Reshaping a Minibinder Against a Pseudarthrobacter Protein

The surface our binder covered was mostly helical, a band of hydrophobic side chains bordered by polar and charged ones. It belonged to the DNA starvation/stationary phase protection protein of an unclassified Pseudarthrobacter. Our 93-residue minibinder met it chiefly through helices 3 and 4. Every structure and outcome here was predicted by computer, and none was measured in a laboratory.

Target sequence: MKASPTLASNLQMVLTDLIELHLQAKQAHWNIVGTNFRDLHLQLDEIIASVRLFADQTAERMRALHALPDGRSHTVAADTRLAELTGGLISTKDAVKLITARLERTVQTMRDVQNEGADDDWGDWPRSQKRPPRRRPRLTPGPRRTREN

Starting binder: MMTFAELEREADELEDADDEEAARRLRRLYRELYDMLGDMGELRDSFKNYGGYYIDALESSGDDDEEDRRELRRQAAAILRFFIAVAKLQERQ

Co-folded model of the target and the binder:
Amino acid sequence: MKASPTLASNLQMVLTDLIELHLQAKQAHWNIVGTNFRDLHLQLDEIIASVRLFADQTAERMRALHALPDGRSHTVAADTRLAELTGGLISTKDAVKLITARLERTVQTMRDVQNEGADDDWGDWPRSQKRPPRRRPRLTPGPRRTREN
Amino acid sequence: MMTFAELEREADELEDADDEEAARRLRRLYRELYDMLGDMGELRDSFKNYGGYYIDALESSGDDDEEDRRELRRQAAAILRFFIAVAKLQERQ
């Protein structure tokens, strides 16, 4: 199955913000100074990992629909909806607070593309019968419309 | 079983709950959403780590002042909203 241009564009918008969020979170994490209140450094690492994993899944979904994910740095810098992150040293609490705000902004992009895509094609992630009946297998080679079990 | 709209509302209300109520709400929402994330592989494991961290942080002693405790609730809610948005996108696929 092939993504419509609208679905491909909307998945790319999500991917762009996920990539930028990952980069901003790493930038903040590398520049933290001060106490590690409640191990918040570890929580930043977990947010970074989660964002990266979903970015990968989003890009793989685009490829399964025969769309081409664009993760190039100049594309991300030009198109992201996240505000720029000011460089320099940052306290642990401020880093978490700032990255939390960027995450909220990224979630707003995810919601916006869902809302703006009142087109039925928005529900066309690989969920066909590709949902395995019960065990829900790993994705088979290539997309399938029908599954048996 | 909860709808995505209900999950979103409960995540929004987490910020205004007191610390014990916030932890209890998070435990419930964690259970509901964990099952919904089952098709997302390693993201489900990341969500498990998130739940363990924030439930413990919300239940911990009140050495933090009120603003720091409220910020923890905000952080928990924001991350929960991210996982809800992920599940919602995957469910519509």
């Amino acid at each position: 199955m092939k993504a419509s241009p609208t679905l491909a564009s909307n998945l790319q918008m999500v991917l762009t913000d996920l990539i930028e969020l990952h980069l901003q979170a790493k930038q903040a994490h590398w520049n933290i100074v001060g106490t590690n209140f409640r191990d918040l450094h570890l929580q930043l690492d977990e947010i970074i990992a989660s964002v990266r994993l979903f970015a990968d899944q989003t890009a793989e979904r685009m490829r399964a629909l025969h769309a081409l994910p664009d993760g190039r740095s100049h594309t991300v810098a030009a198109d992201t909806r996240l505000a720029e992150l000011t460089g320099g040293l940052i306290s642990t609490k401020d880093a978490v607070k700032l990255i939390t705000a960027r995450l909220e902004r990224t979630v707003q992009t995810m919601r916006d593309v869902q809302n703006e895509g009142a087109d039925d094609d928005w529900g066309d992630w690989p969920r066909s019968q590709k949902r395995p009946p019960r065990r829900r297998p790993r994705l088979t080679p290539g997309p399938r419309r029908t599954r048996e079990n | 079983m909860m709808t995505f709209a209900e999950l979103e509302r409960e995540a929004d209300e987490l910020e205004d709950a007191d610390d014990e109520e916030a932890a209890r709400r998070l435990r419930r929402l964690y259970r509901e959403l964990y099952d919904m994330l089952g098709d997302m592989g390693e993201l489900r494991d990341s969500f498990k780590n998130y739940g363990g961290y924030y439930i413990d942080a919300l239940e911990s002693s009140g050495d933090d002042d009120e603003e720091d405790r409220r910020e923890l609730r905000r952080q928990a809610a924001a991350i929960l909203r991210f996982f809800i948005a992920v599940a919602k996108l995957q469910e519509r696929q």

Each variant was made from the best design so far and compared with it.

Variant 1. A85F was expected to reduce affinity sharply. The binder's small Ala85, in helix 4, had rested against target Met110. With phenylalanine there, no reliable pose emerged, so we could only infer that the ring was too big for the space.

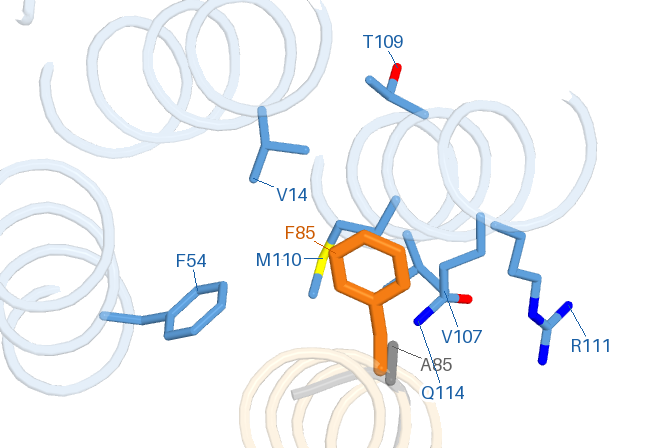
A85F overlaid on the earlier pose near target Met110, with the old side chain gray, the new one orange and target residues blue. In every panel, a dashed line is a polar contact in that particular model; only those that persist from model to model count as bonds in the text.

Variant 2. With D39E, predicted binding was greatly reduced. The binder's loop residue Asp39 had no steady partner, and glutamate only grazed target Arg127. Meanwhile, binder Glu91 lost its salt bridge to that arginine, and binder Gln75 left target Val96. The longer acid may have disturbed more than it added.

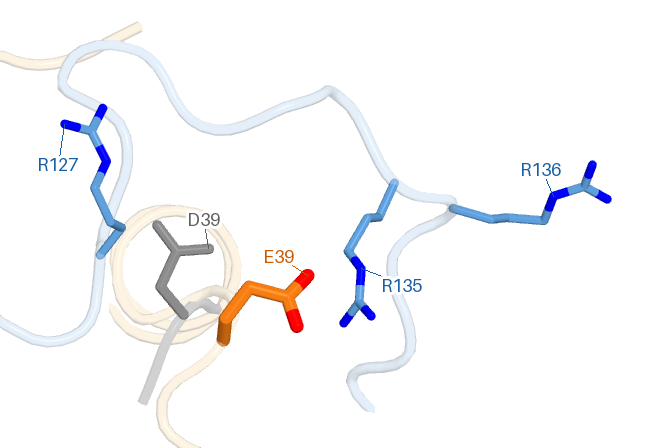
D39E with target Arg127, Arg135 and Arg136.

Variant 3. M40F, in the same loop, reduced predicted binding. Methionine had just brushed target Gln57, whereas phenylalanine lay against target Pro126 and Arg127 and made a backbone hydrogen bond to the latter. These added contacts did not explain the decline.

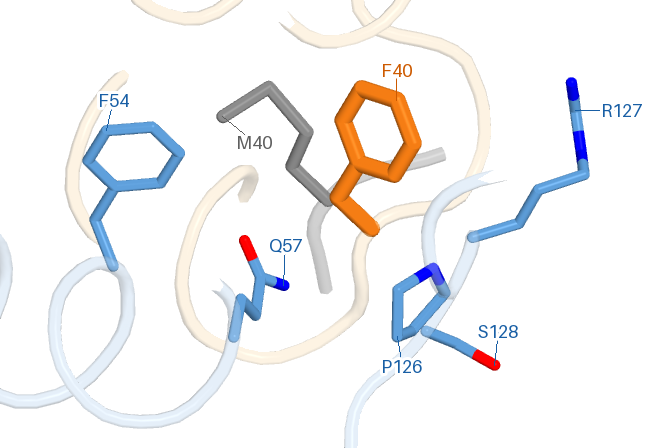
M40F with target Gln57, Pro126 and Arg127.

Variant 4. A57K, in helix 3, was expected to reduce affinity. Alanine had scarcely reached target Arg38, while lysine formed a salt bridge with target Asp39. But the pose shifted, and binder Tyr53 and Ser60 both lost hydrogen bonds to target Arg38. That loss perhaps outweighed the new charge pair and the hydrogen bonds gained elsewhere.

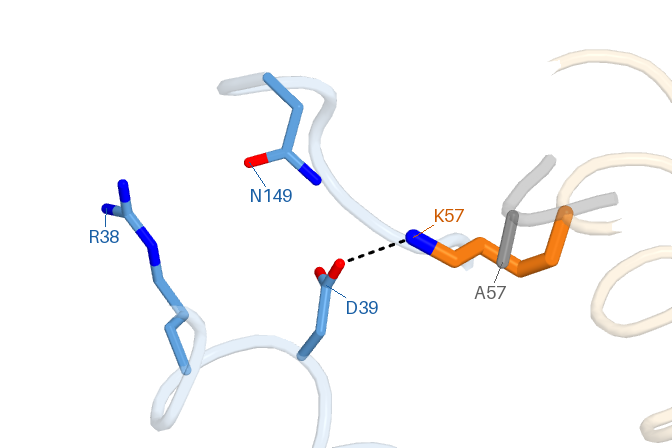
A57K with target Arg38 and Asp39.

Variant 5. Together, Q75F and V86I in helix 4 improved predicted binding. Binder Gln75 had leaned on target Val96 alone; phenylalanine reached Leu40, Ile47, Val96, Thr100 and Leu103, a largely nonpolar patch well suited to an aromatic ring. Binder Ile86, like valine before it, met target Phe54. The pose moved, and binder Ser46 and Tyr50 gained hydrogen bonds to target Ser50. Filling the patch was a plausible explanation, although neither mutation was tested alone. Both were carried forward.

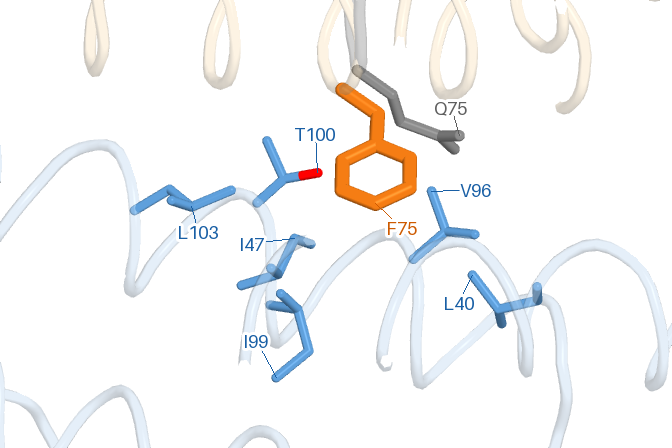
Q75F among target Leu40, Ile47, Val96, Thr100 and Leu103.

Variant 6. Y50H, in helix 3, was expected to enhance affinity. Tyrosine had lain against target Glu46 and Ile47, hydrogen bonding to both backbones and to target Ser50. Histidine kept all of this except the Ile47 bond, and added one to target Gln43. As the pose adjusted, binder Arg92 also reached target Ala118. A compact ring that can donate and accept hydrogen bonds probably suited this polar edge. This became the best design so far.

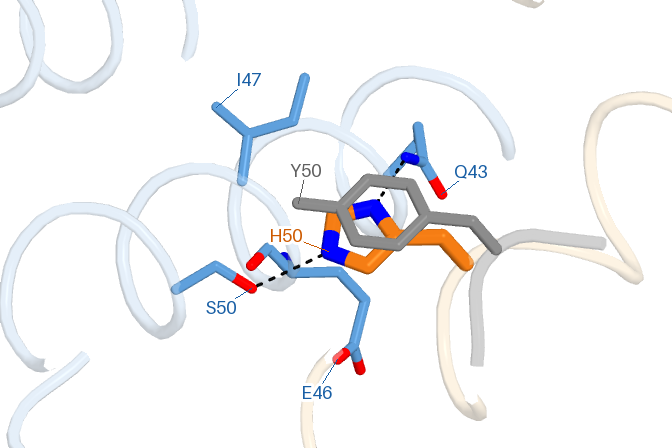
Y50H with target Gln43, Glu46, Ile47 and Ser50.

Variant 7. R92E left predicted binding essentially unchanged. Near the binder's C-terminus, arginine had touched target Gln114 and Ala118 and hydrogen bonded to the Gln114 backbone. Glutamate kept only the packing on Gln114, suggesting that the other contacts mattered little. We stayed with arginine.

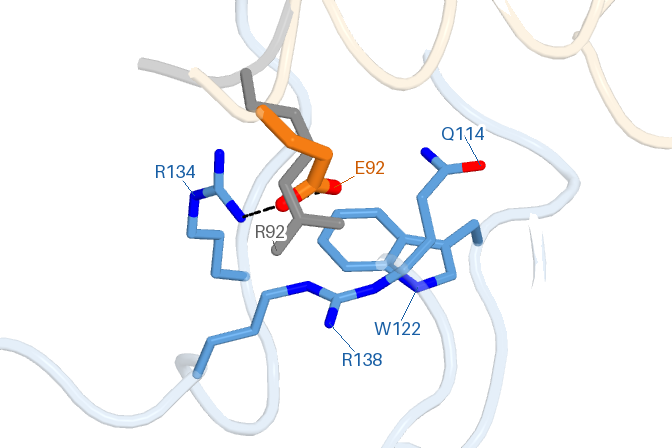
R92E near target Gln114 and Arg134, with the old binder overlaid on the new pose.

Variant 8. Predicted binding was also about the same with D35E, in helix 2. Neither acid held a steady contact with the target, so the extra length presumably had little to act on. The mutation was not kept.

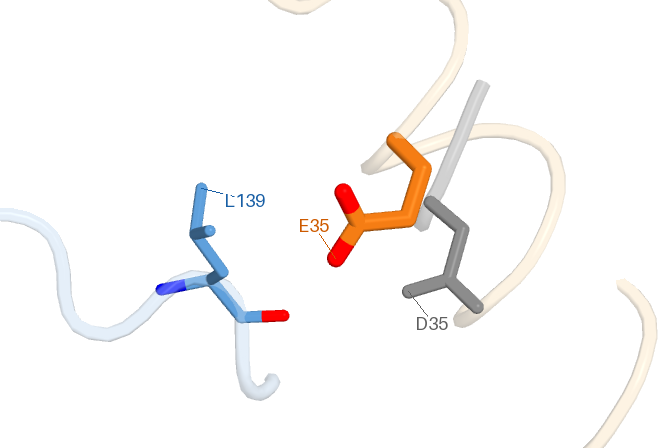
D35E with target Leu139.

Variant 9. L43A, in helix 3, was expected to reduce affinity substantially. Leucine had only skimmed target Leu53, yet the smaller alanine settled against both Ser50 and Leu53 in a shifted pose. Binder His50 lost its hydrogen bonds to target Ser50 and the Glu46 backbone. Leucine may have helped to position the helix.

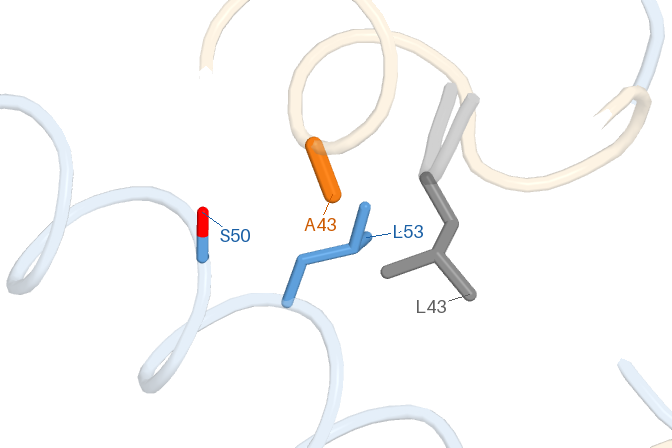
L43A with target Ser50 and Leu53, the old binder overlaid on the new pose.

Variant 10. At the same position, L43Y reduced predicted binding. Tyrosine reached much further than leucine, spreading over target Ser50, Leu53, Phe54 and Gln57 and hydrogen bonding to Gln57 and the Phe54 backbone. But the pose moved, and binder His50 lost the same two bonds, which local gains apparently could not repay.

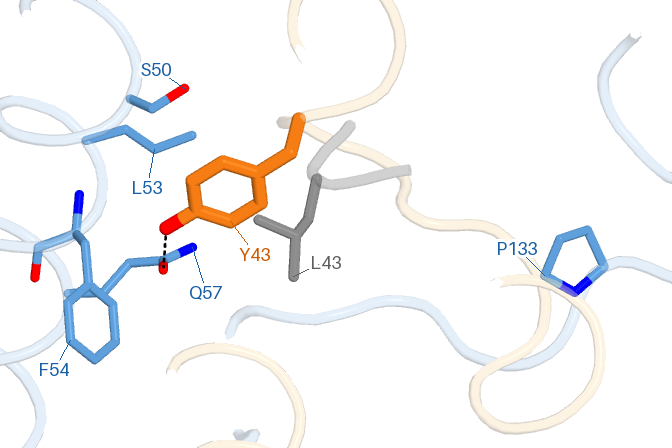
L43Y with target Ser50, Leu53, Phe54 and Gln57.

Variant 11. Pairing R74V with I79L in helix 4 brought a large reduction in predicted binding. Binder Arg74 had lain on target Thr100 and formed a salt bridge with Glu104; valine, short and uncharged, hardly reached Thr100. Binder Leu79 kept isoleucine's contact with target Leu103 but lost Ile47. Either loss, or both, could have been responsible.

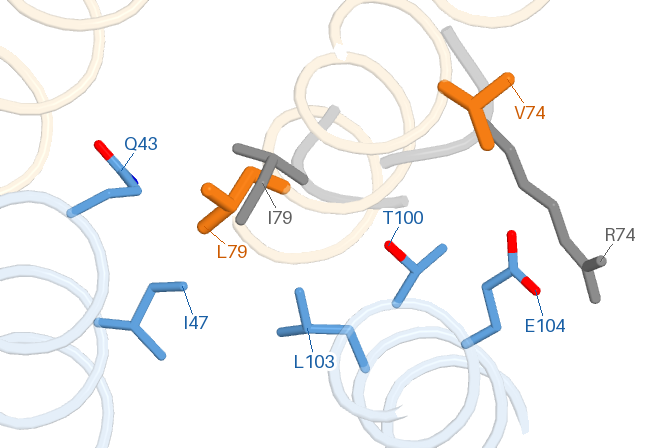
R74V and I79L with target Ile47, Thr100, Leu103 and Glu104.

Variant 12. D12E with K88A was expected to reduce affinity. Binder position 12, in helix 1, had no steady target contact either way. In helix 4, alanine gave up most of lysine's contact with target Gln114. The pose shifted, and binder Arg81 lost its salt bridge to target Glu104. The shortened side chain was the likelier cause, but it was not isolated.

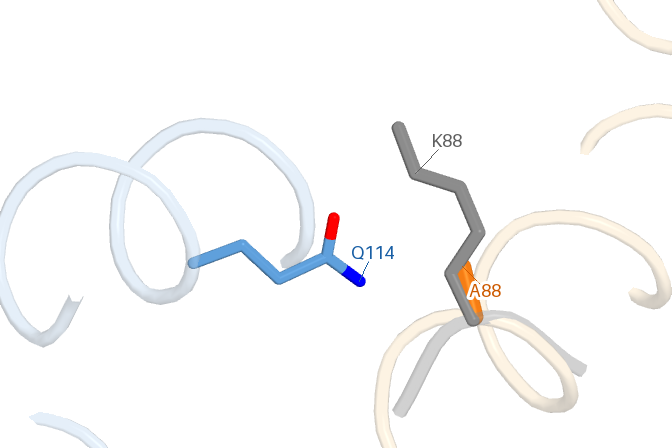
K88A with target Gln114.

Variant 13. Predicted binding was reduced by R25V with S46H. Binder position 25, in helix 2, never steadily engaged the target. In helix 3, serine's hydrogen bond to target Ser50 gave way to histidine's bond to Glu46 and contact with Ala49. Binder His50 lost target Gln43, and binder Tyr53 changed partners. The larger ring may have displaced the helix, though R25V could also have contributed.

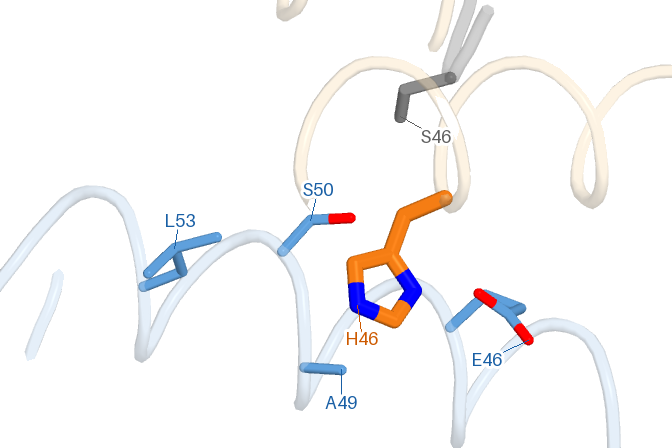
S46H with target Glu46, Ala49 and Ser50.

Variant 14. E71D and K88Q, both in helix 4, left predicted binding roughly unchanged. Aspartate still met target Lys97, as glutamate had, keeping an acid beside a base. Glutamine made only glancing contact with target Gln114, so lysine's closer packing there seemed dispensable in this combination. Neither mutation was adopted.

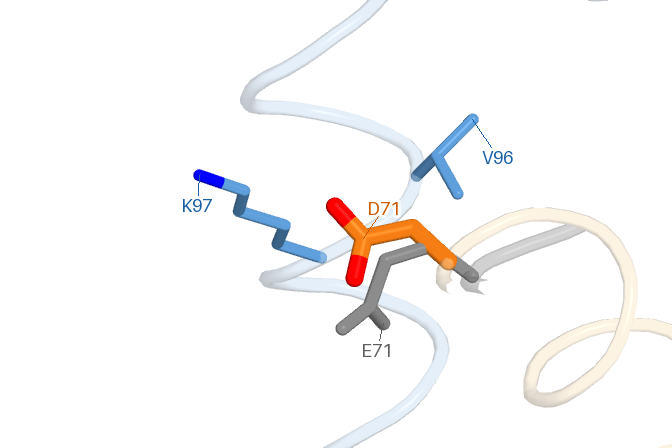
E71D with target Val96 and Lys97.

Variant 15. For L43H, the expected reduction in affinity was large. Where leucine had grazed target Leu53, histidine contacted Ser50, Leu53 and Phe54 and hydrogen bonded to Gln57. The pose shifted, and binder His50 lost its bonds to target Gln43 and the Glu46 backbone. Alanine, tyrosine and histidine had each added local contacts while unsettling His50, consistent with a positioning role for leucine.

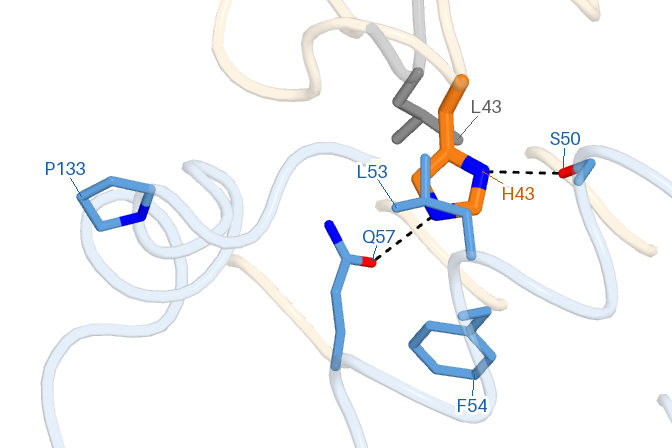
L43H with target Ser50, Leu53, Phe54 and Gln57.

Variant 16. Combining L7M and D64L reduced predicted binding. Binder position 7, in helix 1, had no steady target contact before or after. In the loop preceding helix 4, leucine found target Phe37, where aspartate had lacked a stable partner. However, the pose moved, and binder His50 and Tyr54 both lost hydrogen bonds to target Gln43, possibly too high a price for that hydrophobic contact.

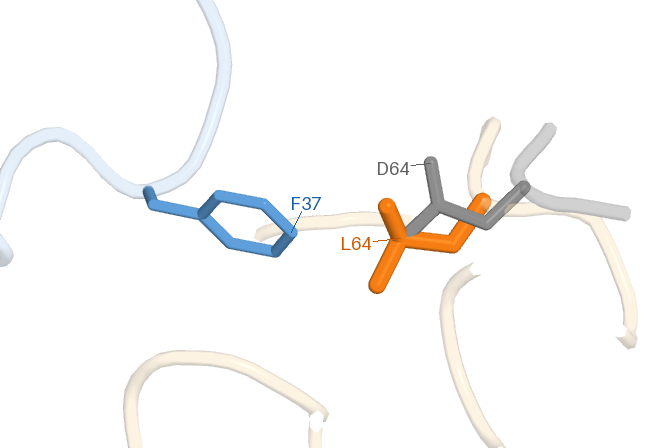
D64L with target Phe37, the old binder overlaid on the new pose.

The best design overall was variant 6, carrying Y50H, Q75F and V86I. Its interface was modelled with confidence, and its predicted binding was improved over the start.

Final binder: MMTFAELEREADELEDADDEEAARRLRRLYRELYDMLGDMGELRDSFKNHGGYYIDALESSGDDDEEDRRELRRFAAAILRFFIAIAKLQERQ

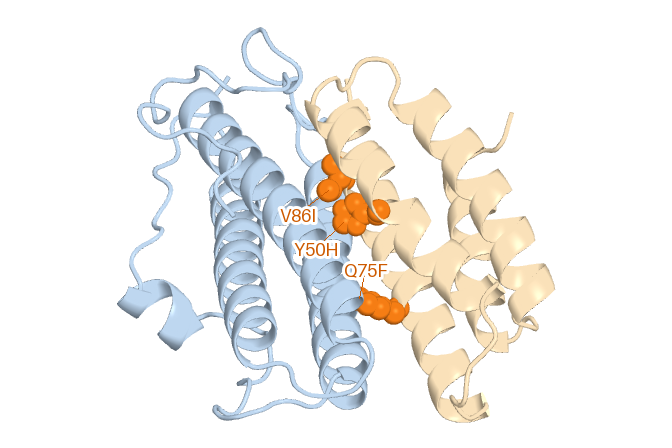
The final complex, with the target pale blue, the binder pale orange and the side chains changed from the start as orange spheres.

So what did this target want? The predictions favored a hydrophobic face on helix 4: binder Phe75 and Ile79 against target Ile47 and Leu103, binder Phe82 against target Val51, Val107 and Met110, and binder Ile86 against target Phe54, with a small side chain at binder position 85. Alongside, binder Arg74 and Arg81 paired with target Glu104, and binder Asp68 with target Lys93.

On helix 3, they favored hydrogen bonding, from binder Ser46, His50 and Tyr54 to target Ser50 and Gln43 and the Glu46 backbone, with leucine retained at binder position 43. Binder positions 35 and 92 tolerated the glutamates tried. The changes to avoid were bulk at binder position 85, the substitutions tried at binder positions 39, 40 and 57, and new contacts that came at the expense of helix 3's hydrogen bonds.